# Notebook: a two-helix minibinder on a methyltransferase surface

## The starting design and how it sits

The target is ribosomal RNA large subunit methyltransferase H from Candidatus Kaiserbacteria, possibly one domain of it. The binder is a 67-residue minibinder. Every structure and every binding outcome described here is computed; none has been measured.

Target sequence: MQLHFMFGGGRFDADAAALGSDYEKRLARTEKVTIQLITSKEKDAVRRRDDESAKMLKAISDDDFVIVFDERGMRYTSEKFAQILSRAEANSMRVICIVGGAYGINDAVRSRANVLIAFGDMIFPHDLARIMVLEQAYRARSIASGSKYHHAG

Starting design: EELSFEEIAEFMDKFFKKFFKKIQDFFSSNGGSEEDEEYLEKFGEIMKEYLSDFKEFYKNNPPDDDN

The predicted pose of the binder on its target:
């Protein structure tokens, strides 16, 4: 499966970078994984959000399956998320997982989303959300592998 | 090489604690409000729940069957 992560904002925090790199390596064992940091030189909150959102939209193809992680989304179980990813894989779709930067994403990105997911009923810091998305993707892959009724022994 | 379930849980716990402290320090620097304290309490609860769910998942779905 092709997994592409679009993270709004700059570089990972130092501690997050180590954990993010570890999950990227884990995912890359079975998936084609890329991480793209979407940055903006705009200093105004609204302009930065809109510039980052525009850059994300420009990088998305019509055939991409877009999952946006946003506080306005629905809560999904890890099992349901795994099902969403497996359906995209069965259709040979590139999956794009989007996490906004410090000021989020705009409505154009939300409208492009095939699925909008929230981690809970609160807004999370973007650096934390990045790690949670990577972990959930890895967990979803583990669930898909665990669906095999093949003996380990 | 994959990190063990325990190693991942330790990394996540350390990361959550560091991030919690960063938020707490930020709120303290800005005078701390009742809303800020409420946010921290909810943040802590959600992170504890996430970590508990993470540990339970990998206890019930050990990676050695996947590797």

In the starting model, two binder helices lie against the target. On helix 1, Phe11, Met12, Phe15, Phe16 and Phe19 form a greasy stripe over target residues that include Leu19, Leu128 and Ile131, while Lys18 makes a salt bridge with target Asp15. On helix 2, Tyr39, Phe43, Ile46 and Met47 cover the target loop around Met122 and Phe124. Further along, Tyr50, Asp53, Phe54, Phe57 and Tyr58 run past target Glu135 and Arg139. Ahead of helix 1, the binder's N-terminal loop brings Glu2 and Leu3 to target Asp22, Arg26 and Arg29.

Each trial alters the template, meaning the best design so far, and is compared with it.

## The middle of helix 1 and the N-terminal loop

Trial 1 makes two changes, Phe15Tyr and Phe43Leu. In the template, Phe15 packs against target Ala16, Leu128 and Ile131, and Phe43 against target Met122, Pro125 and Leu128. The predicted effect is negative, and the template stays. The model does not place either new side chain with confidence, so there are no new contacts to read. One possible reason is that tyrosine brings a polar hydroxyl into a mostly greasy site, but the pair does not show which change matters.

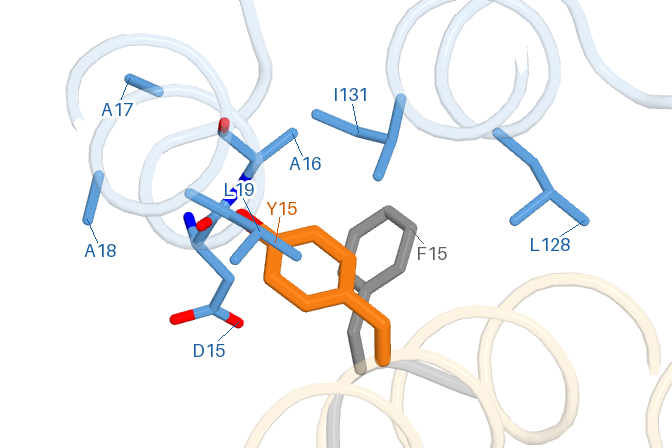
Phe15Tyr laid onto the earlier design's pose, with the old side chain in gray, the new one in orange and target residues, including Ala16, Leu128 and Ile131, in blue. These views use one predicted model apiece and draw its polar contacts as dashes; the text follows the consensus of the predictions, so the two can differ.

Trial 2 changes Glu2Val and Tyr58Phe. Glu2 forms salt bridges with target Arg26 and Arg29; Tyr58, near the end of helix 2, packs on target Tyr138 and Arg139. Predicted affinity decreases sharply, and the template is kept. Neither replacement has a reliable modelled position. Valine carries no charge and cannot form the salt bridges of Glu2, which may contribute, though the share due to Tyr58Phe is unknown.

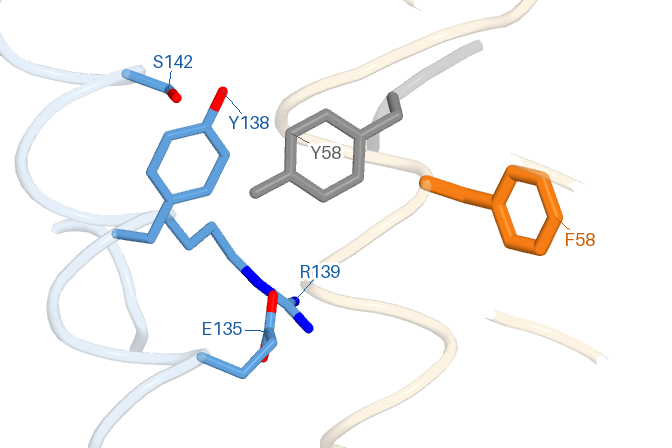
Tyr58Phe laid onto the earlier design's pose, with target Glu135, Tyr138, Arg139 and Ser142.

Trial 3 returns to the same two regions with Glu2Tyr and Phe15Leu, replacing the charged loop residue and the helix 1 phenylalanine already described. The predicted effect is strongly positive, so both changes enter the template. Tyr2 now packs on target Lys25, Arg26 and Arg29. Leu15 keeps the contacts of Phe15 and adds target Asp15. An aromatic ring can sit favorably against positively charged side chains, which may help at position 2; the two contributions are not separated.

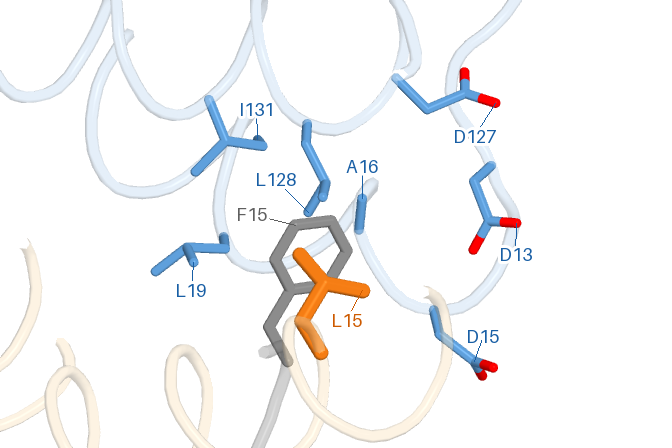
Phe15Leu, with target Asp15, Ala16, Leu128 and Ile131 among the residues drawn.

## Helix 2 along the Met122 loop

Trial 4 changes Phe43Leu and Ile46Glu. In the current template, Phe43 packs on target Met122, Phe124, Pro125 and Leu128, and Ile46 on target Met122 and Phe124. Predicted affinity increases, and both changes are carried forward. Leu43 keeps only Met122. Glu46 touches target Gly120, Asp121, Met122 and Phe124, and its side chain hydrogen-bonds to the backbone of Asp121 and Met122. Those hydrogen bonds probably outweigh the nearby like charge of Asp121, although Phe43Leu may also contribute.

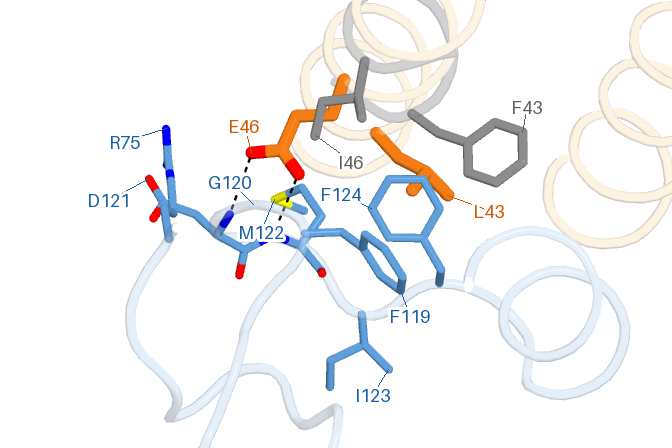
Ile46Glu and Phe43Leu, with target Gly120, Asp121, Met122 and Phe124 among the residues drawn.

Trial 5 changes Tyr39Thr and Phe54Leu. Tyr39 packs on target Met122 and its side chain hydrogen-bonds to the backbone of Ile123; Phe54 packs on target Glu135. The predicted effect is negative, and the template stands. Thr39 still reaches Met122 but loses the hydrogen bond, and Leu54 still packs on Glu135. Elsewhere, binder Lys42 gains a salt bridge with target Asp121, while Tyr58 loses Arg139. The missing hydrogen bond at position 39 is a likely part of the cost.

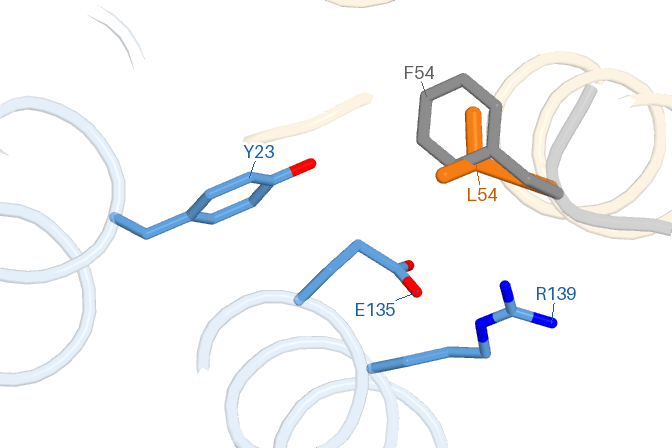
Phe54Leu, with target Tyr23, Glu135 and Arg139.

## The chain start, Met12 and the charged edges

Trial 6 changes Glu1Gly and Met12Phe. Glu1 makes a backbone hydrogen bond to target Lys25, and Met12 packs on target Leu19, Tyr23, Ile131 and Glu135. Predicted affinity decreases by a large margin, leaving the template as it was. Gly1 has only slight contact with target Asp22 and Lys25, and Phe12 no longer touches Tyr23. Leu15, Glu46 and Met47 each lose a contact too. The stiffer, bulkier phenylalanine may fit less well than methionine, but Glu1Gly could account for much of the drop.

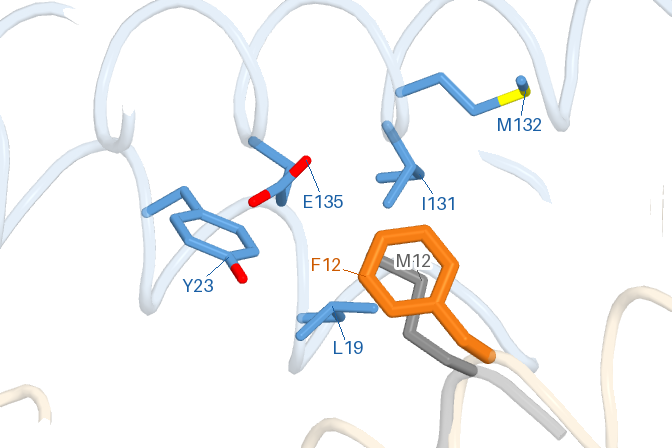
Met12Phe, with target Leu19, Tyr23, Ile131, Met132 and Glu135.

Trial 7 changes Tyr2Asp and Phe19His. Tyr2 packs on target Lys25, Arg26 and Arg29, while Phe19 sits against target Asp13, Pro125 and Asp127. The predicted effect is negative; the template is unchanged. Asp2 forms salt bridges with Lys25 and Arg29 but also lies close to target Asp22, and His19 shifts to Asp127 and Leu128. Repulsion between Asp2 and Asp22 may offset the new salt bridges, with the effect of Phe19His still unresolved.

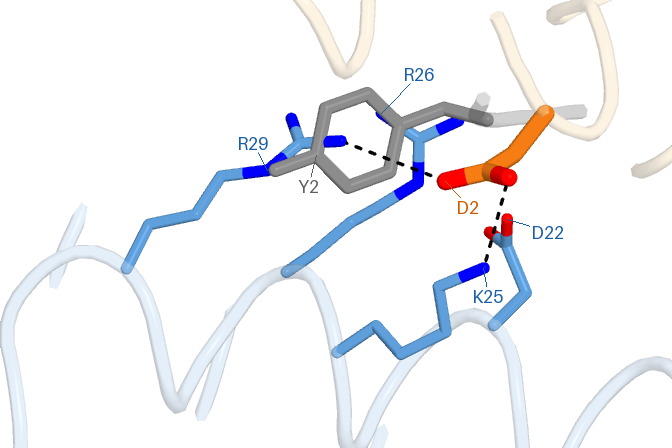
Tyr2Asp, with target Asp22, Lys25, Arg26 and Arg29.

Trial 8 changes Leu15Met and Asp53Glu. Leu15 packs on target Asp15, Ala16, Leu128 and Ile131; Asp53 makes a salt bridge with target Arg139. Predicted affinity decreases strongly, and neither change is kept. Met15 loses only Asp15, whereas Glu53 has little contact with Arg139 and no salt bridge. Glutamate has the same charge as aspartate but is longer, so the difference in length may matter here. A new salt bridge between binder Glu49 and target Arg75 does not rescue the pair.

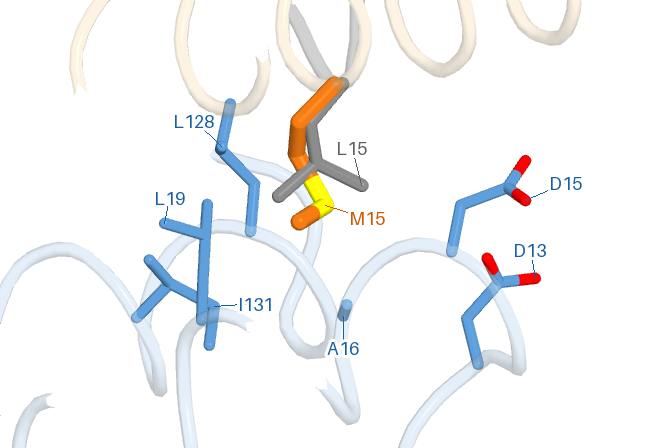
Leu15Met, with target Asp15, Ala16, Leu128 and Ile131 among the residues drawn.

Trial 9 brings back Met12Phe, now with Lys42Gln. Met12 has the four contacts listed above, and Lys42 packs on target Met122. The predicted effect is again negative, and the template holds. Phe12 once more misses Tyr23, while Gln42 keeps Met122. Nearby, Leu15 loses Leu128 and Ile131. Phenylalanine's different shape may disturb this greasy patch, although both trials of Met12Phe include a second change.

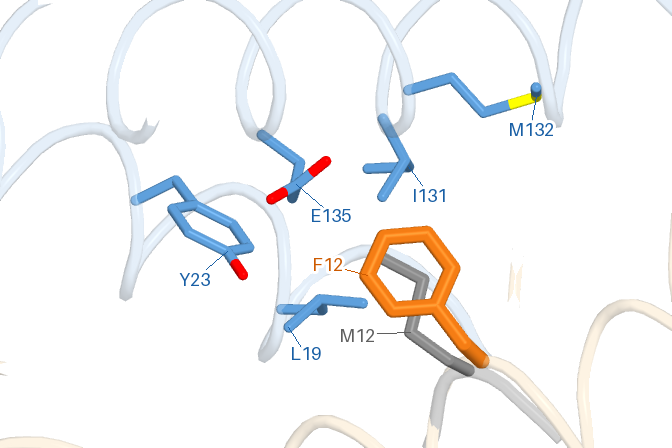
Met12Phe beside Lys42Gln's trial partner site on helix 1, with target Leu19, Tyr23, Ile131, Met132 and Glu135.

## The C-terminal loop and Leu3

Trial 10 changes Phe54Asn and Asp64Ser. Phe54 packs on target Glu135. Asp64, in the loop after helix 2, makes a backbone hydrogen bond to target Arg26 and a salt bridge with Arg29. The predicted effect is essentially neutral, so the template remains. Asn54 hydrogen-bonds to Glu135. Ser64 keeps the backbone hydrogen bond but, being uncharged, loses the salt bridge; binder Asp66 gains a backbone hydrogen bond to Arg29. These gains and losses may roughly cancel.

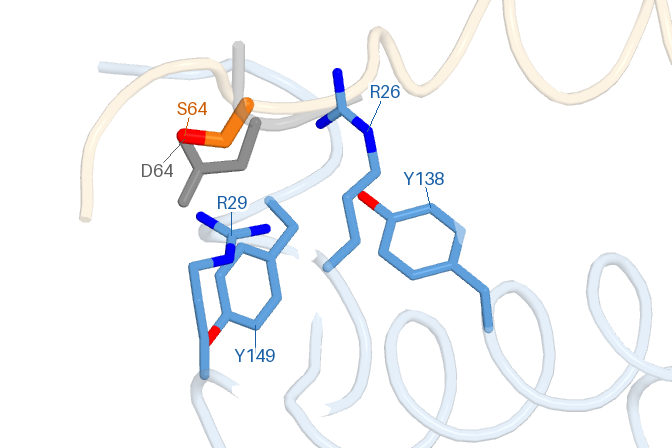
Asp64Ser, with target Arg26, Arg29, Tyr138 and Tyr149.

Trial 11 changes Leu3Lys and Leu43Ile. Leu3 packs on target Leu19 and Asp22 and makes backbone hydrogen bonds to Asp22 and Arg26; Leu43 packs on target Met122. Predicted affinity decreases, and the template is retained. Lys3 preserves the backbone hydrogen bonds and Asp22 but loses Leu19, while Ile43 adds Phe124. A charged side chain is a poorer partner for Leu19 than leucine, which may explain part of the result.

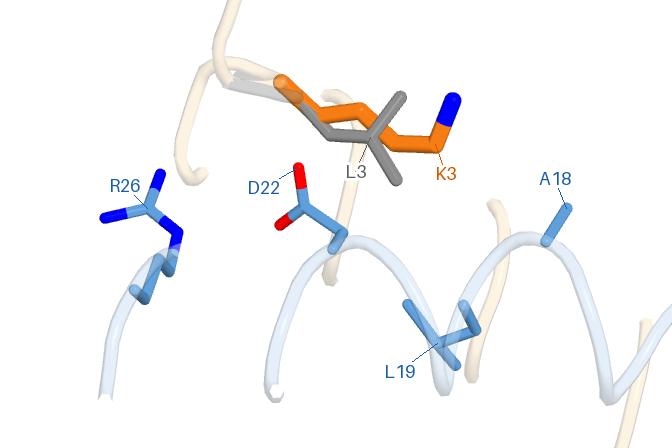
Leu3Lys, with target Ala18, Leu19, Asp22 and Arg26.

Trial 12 changes Leu3Phe and Met12Arg, at two sites whose contacts are given above. The predicted effect is strongly negative, and the template stays in place. The model gives no trustworthy position for either new side chain. Arginine puts a positive charge where methionine packs against Leu19 and Ile131, a plausible problem even with Glu135 close by. Leu3Phe cannot be judged separately.

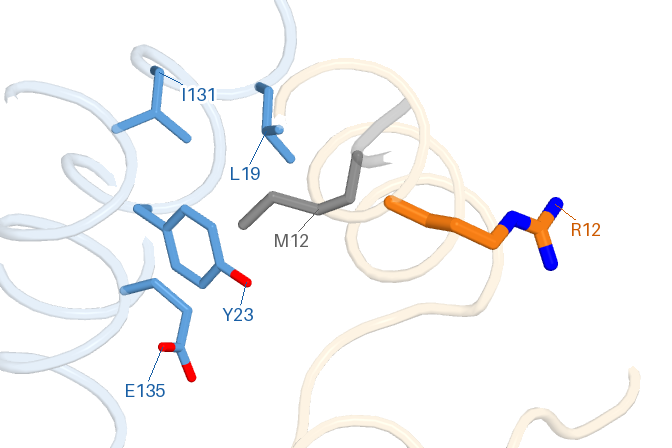
Met12Arg laid onto the earlier design's pose, with target Leu19, Tyr23, Ile131 and Glu135.

## Aromatic residues along the interface

Trial 13 changes Tyr2Phe and Phe16Met. Tyr2 packs on target Lys25, Arg26 and Arg29, and Phe16 on target Leu128 and Met132. Predicted affinity decreases, and the template is kept. Both new residues touch the same target residues as before. Met12 loses Tyr23 and Leu15 loses Leu128, while Leu43 gains Phe124. These modest shifts do not clearly explain the result or show which change is responsible.

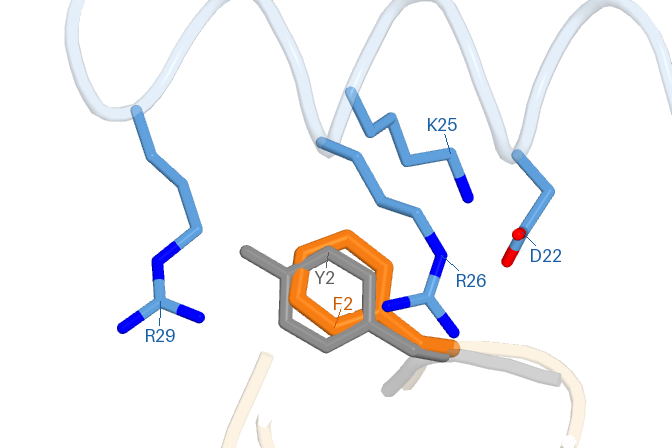
Tyr2Phe, with target Asp22, Lys25, Arg26 and Arg29.

Trial 14 changes Phe16Ile and Phe57Glu. Phe16 has the contacts just described, and Phe57, late in helix 2, packs on target Arg139 and Ile143. The predicted effect is strongly negative, so the template does not move. Ile16 loses Met132. Glu57 gains a salt bridge with Arg139 but loses Ile143, and Asp53's salt bridge with Arg139 disappears. The new charge pair may therefore largely replace an existing one, at the expense of greasy contact.

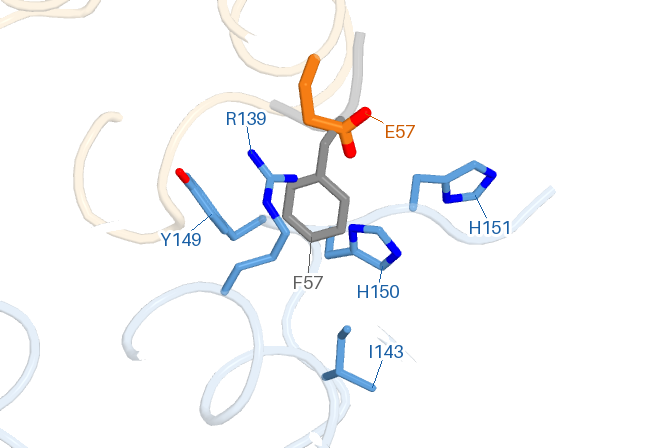
Phe57Glu, with target Arg139, Ile143, Tyr149, His150 and His151.

Trial 15 pairs Leu3Lys with Phe19Val. Leu3 contacts target Leu19 and Asp22, and Phe19 contacts target Asp13, Pro125 and Asp127. Predicted affinity decreases, and the template survives unchanged. Lys3 keeps its backbone hydrogen bonds and Asp22, exchanging Leu19 for Ala18. Val19 keeps Pro125 and gains Leu128 but loses both aspartates. Valine's smaller size may reduce its reach, though Leu3Lys could also be to blame.

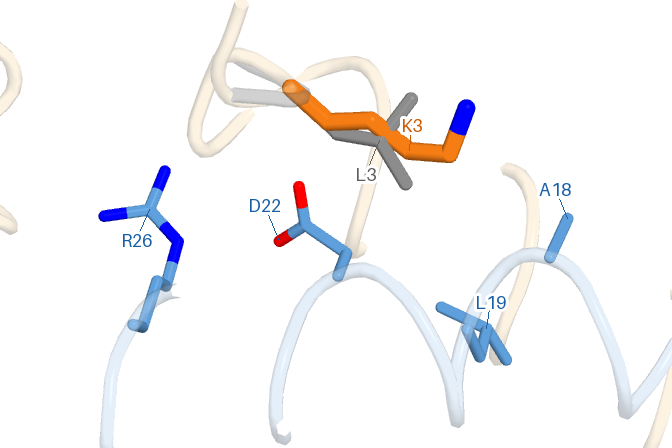
Leu3Lys, with target Ala18, Leu19, Asp22 and Arg26.

Trial 16 changes Lys22Arg and Tyr50Phe. Lys22 only grazes target Asp13, whereas Tyr50 packs on target Met132 and hydrogen-bonds to Glu135. The predicted effect is strongly negative, and the template is not replaced. Neither new side chain is placed confidently. Phenylalanine lacks the hydroxyl needed for tyrosine's hydrogen bond, a likely contributor, while Lys22Arg keeps the positive charge.

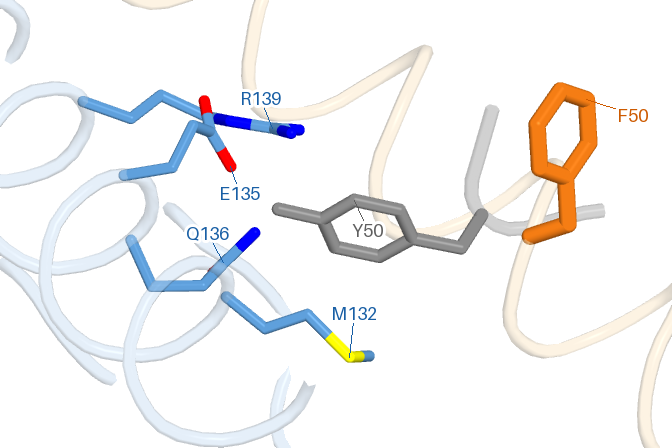
Tyr50Phe laid onto the earlier design's pose, with target Met132, Glu135, Gln136 and Arg139.

## The best design and what this target wants

The overall best is the template set in trial 4. It differs from the start by Glu2Tyr, Phe15Leu, Phe43Leu and Ile46Glu, and its predicted affinity is much higher.

Final design: EYLSFEEIAEFMDKLFKKFFKKIQDFFSSNGGSEEDEEYLEKLGEEMKEYLSDFKEFYKNNPPDDDN

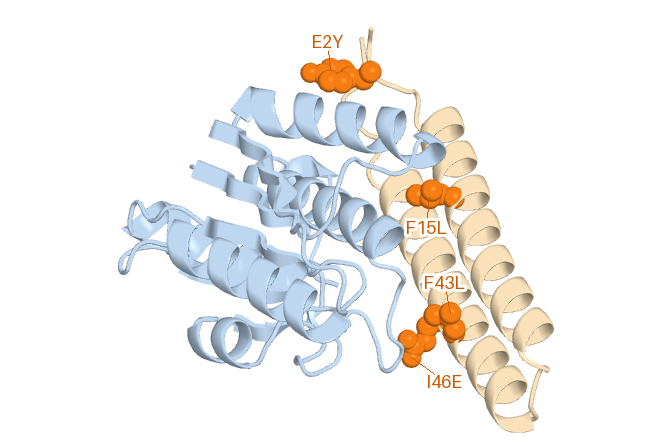
The whole final complex, with the target in pale blue, the binder in pale orange and the side chains that differ from the start as orange spheres.

The predictions favor a greasy helix 1 with well-matched shapes: leucine at 15, methionine at 12, and phenylalanine at 16 and 19, facing target residues such as Leu19, Leu128, Ile131 and Pro125. Every alternative tried at 12, 16 and 19 lowers predicted affinity, always alongside another change. Leucine also looks best at 3, where lysine fails in two different pairs.

Beside target Lys25, Arg26 and Arg29, tyrosine at 2 is favored over the acidic, small greasy and phenylalanine alternatives, though no trial isolates it. Along the Met122 loop, the favored set is Tyr39, Leu43 and Glu46, with side-chain hydrogen bonds from 39 and 46 to the target's backbone. Near Glu135 and Arg139, the predictions favor keeping Tyr50, Asp53, Phe57 and Tyr58. Positions 54 and 64 look more tolerant, since Phe54Asn and Asp64Ser together change little.

What to avoid, on this evidence, is charge in the greasy stripe, an acid at 2 close to target Asp22, and the loss of hydrogen bonds or salt bridges that already reach the target. A new salt bridge alone is no guarantee of a gain. Because every trial combines two changes, these remain leads for single-change tests.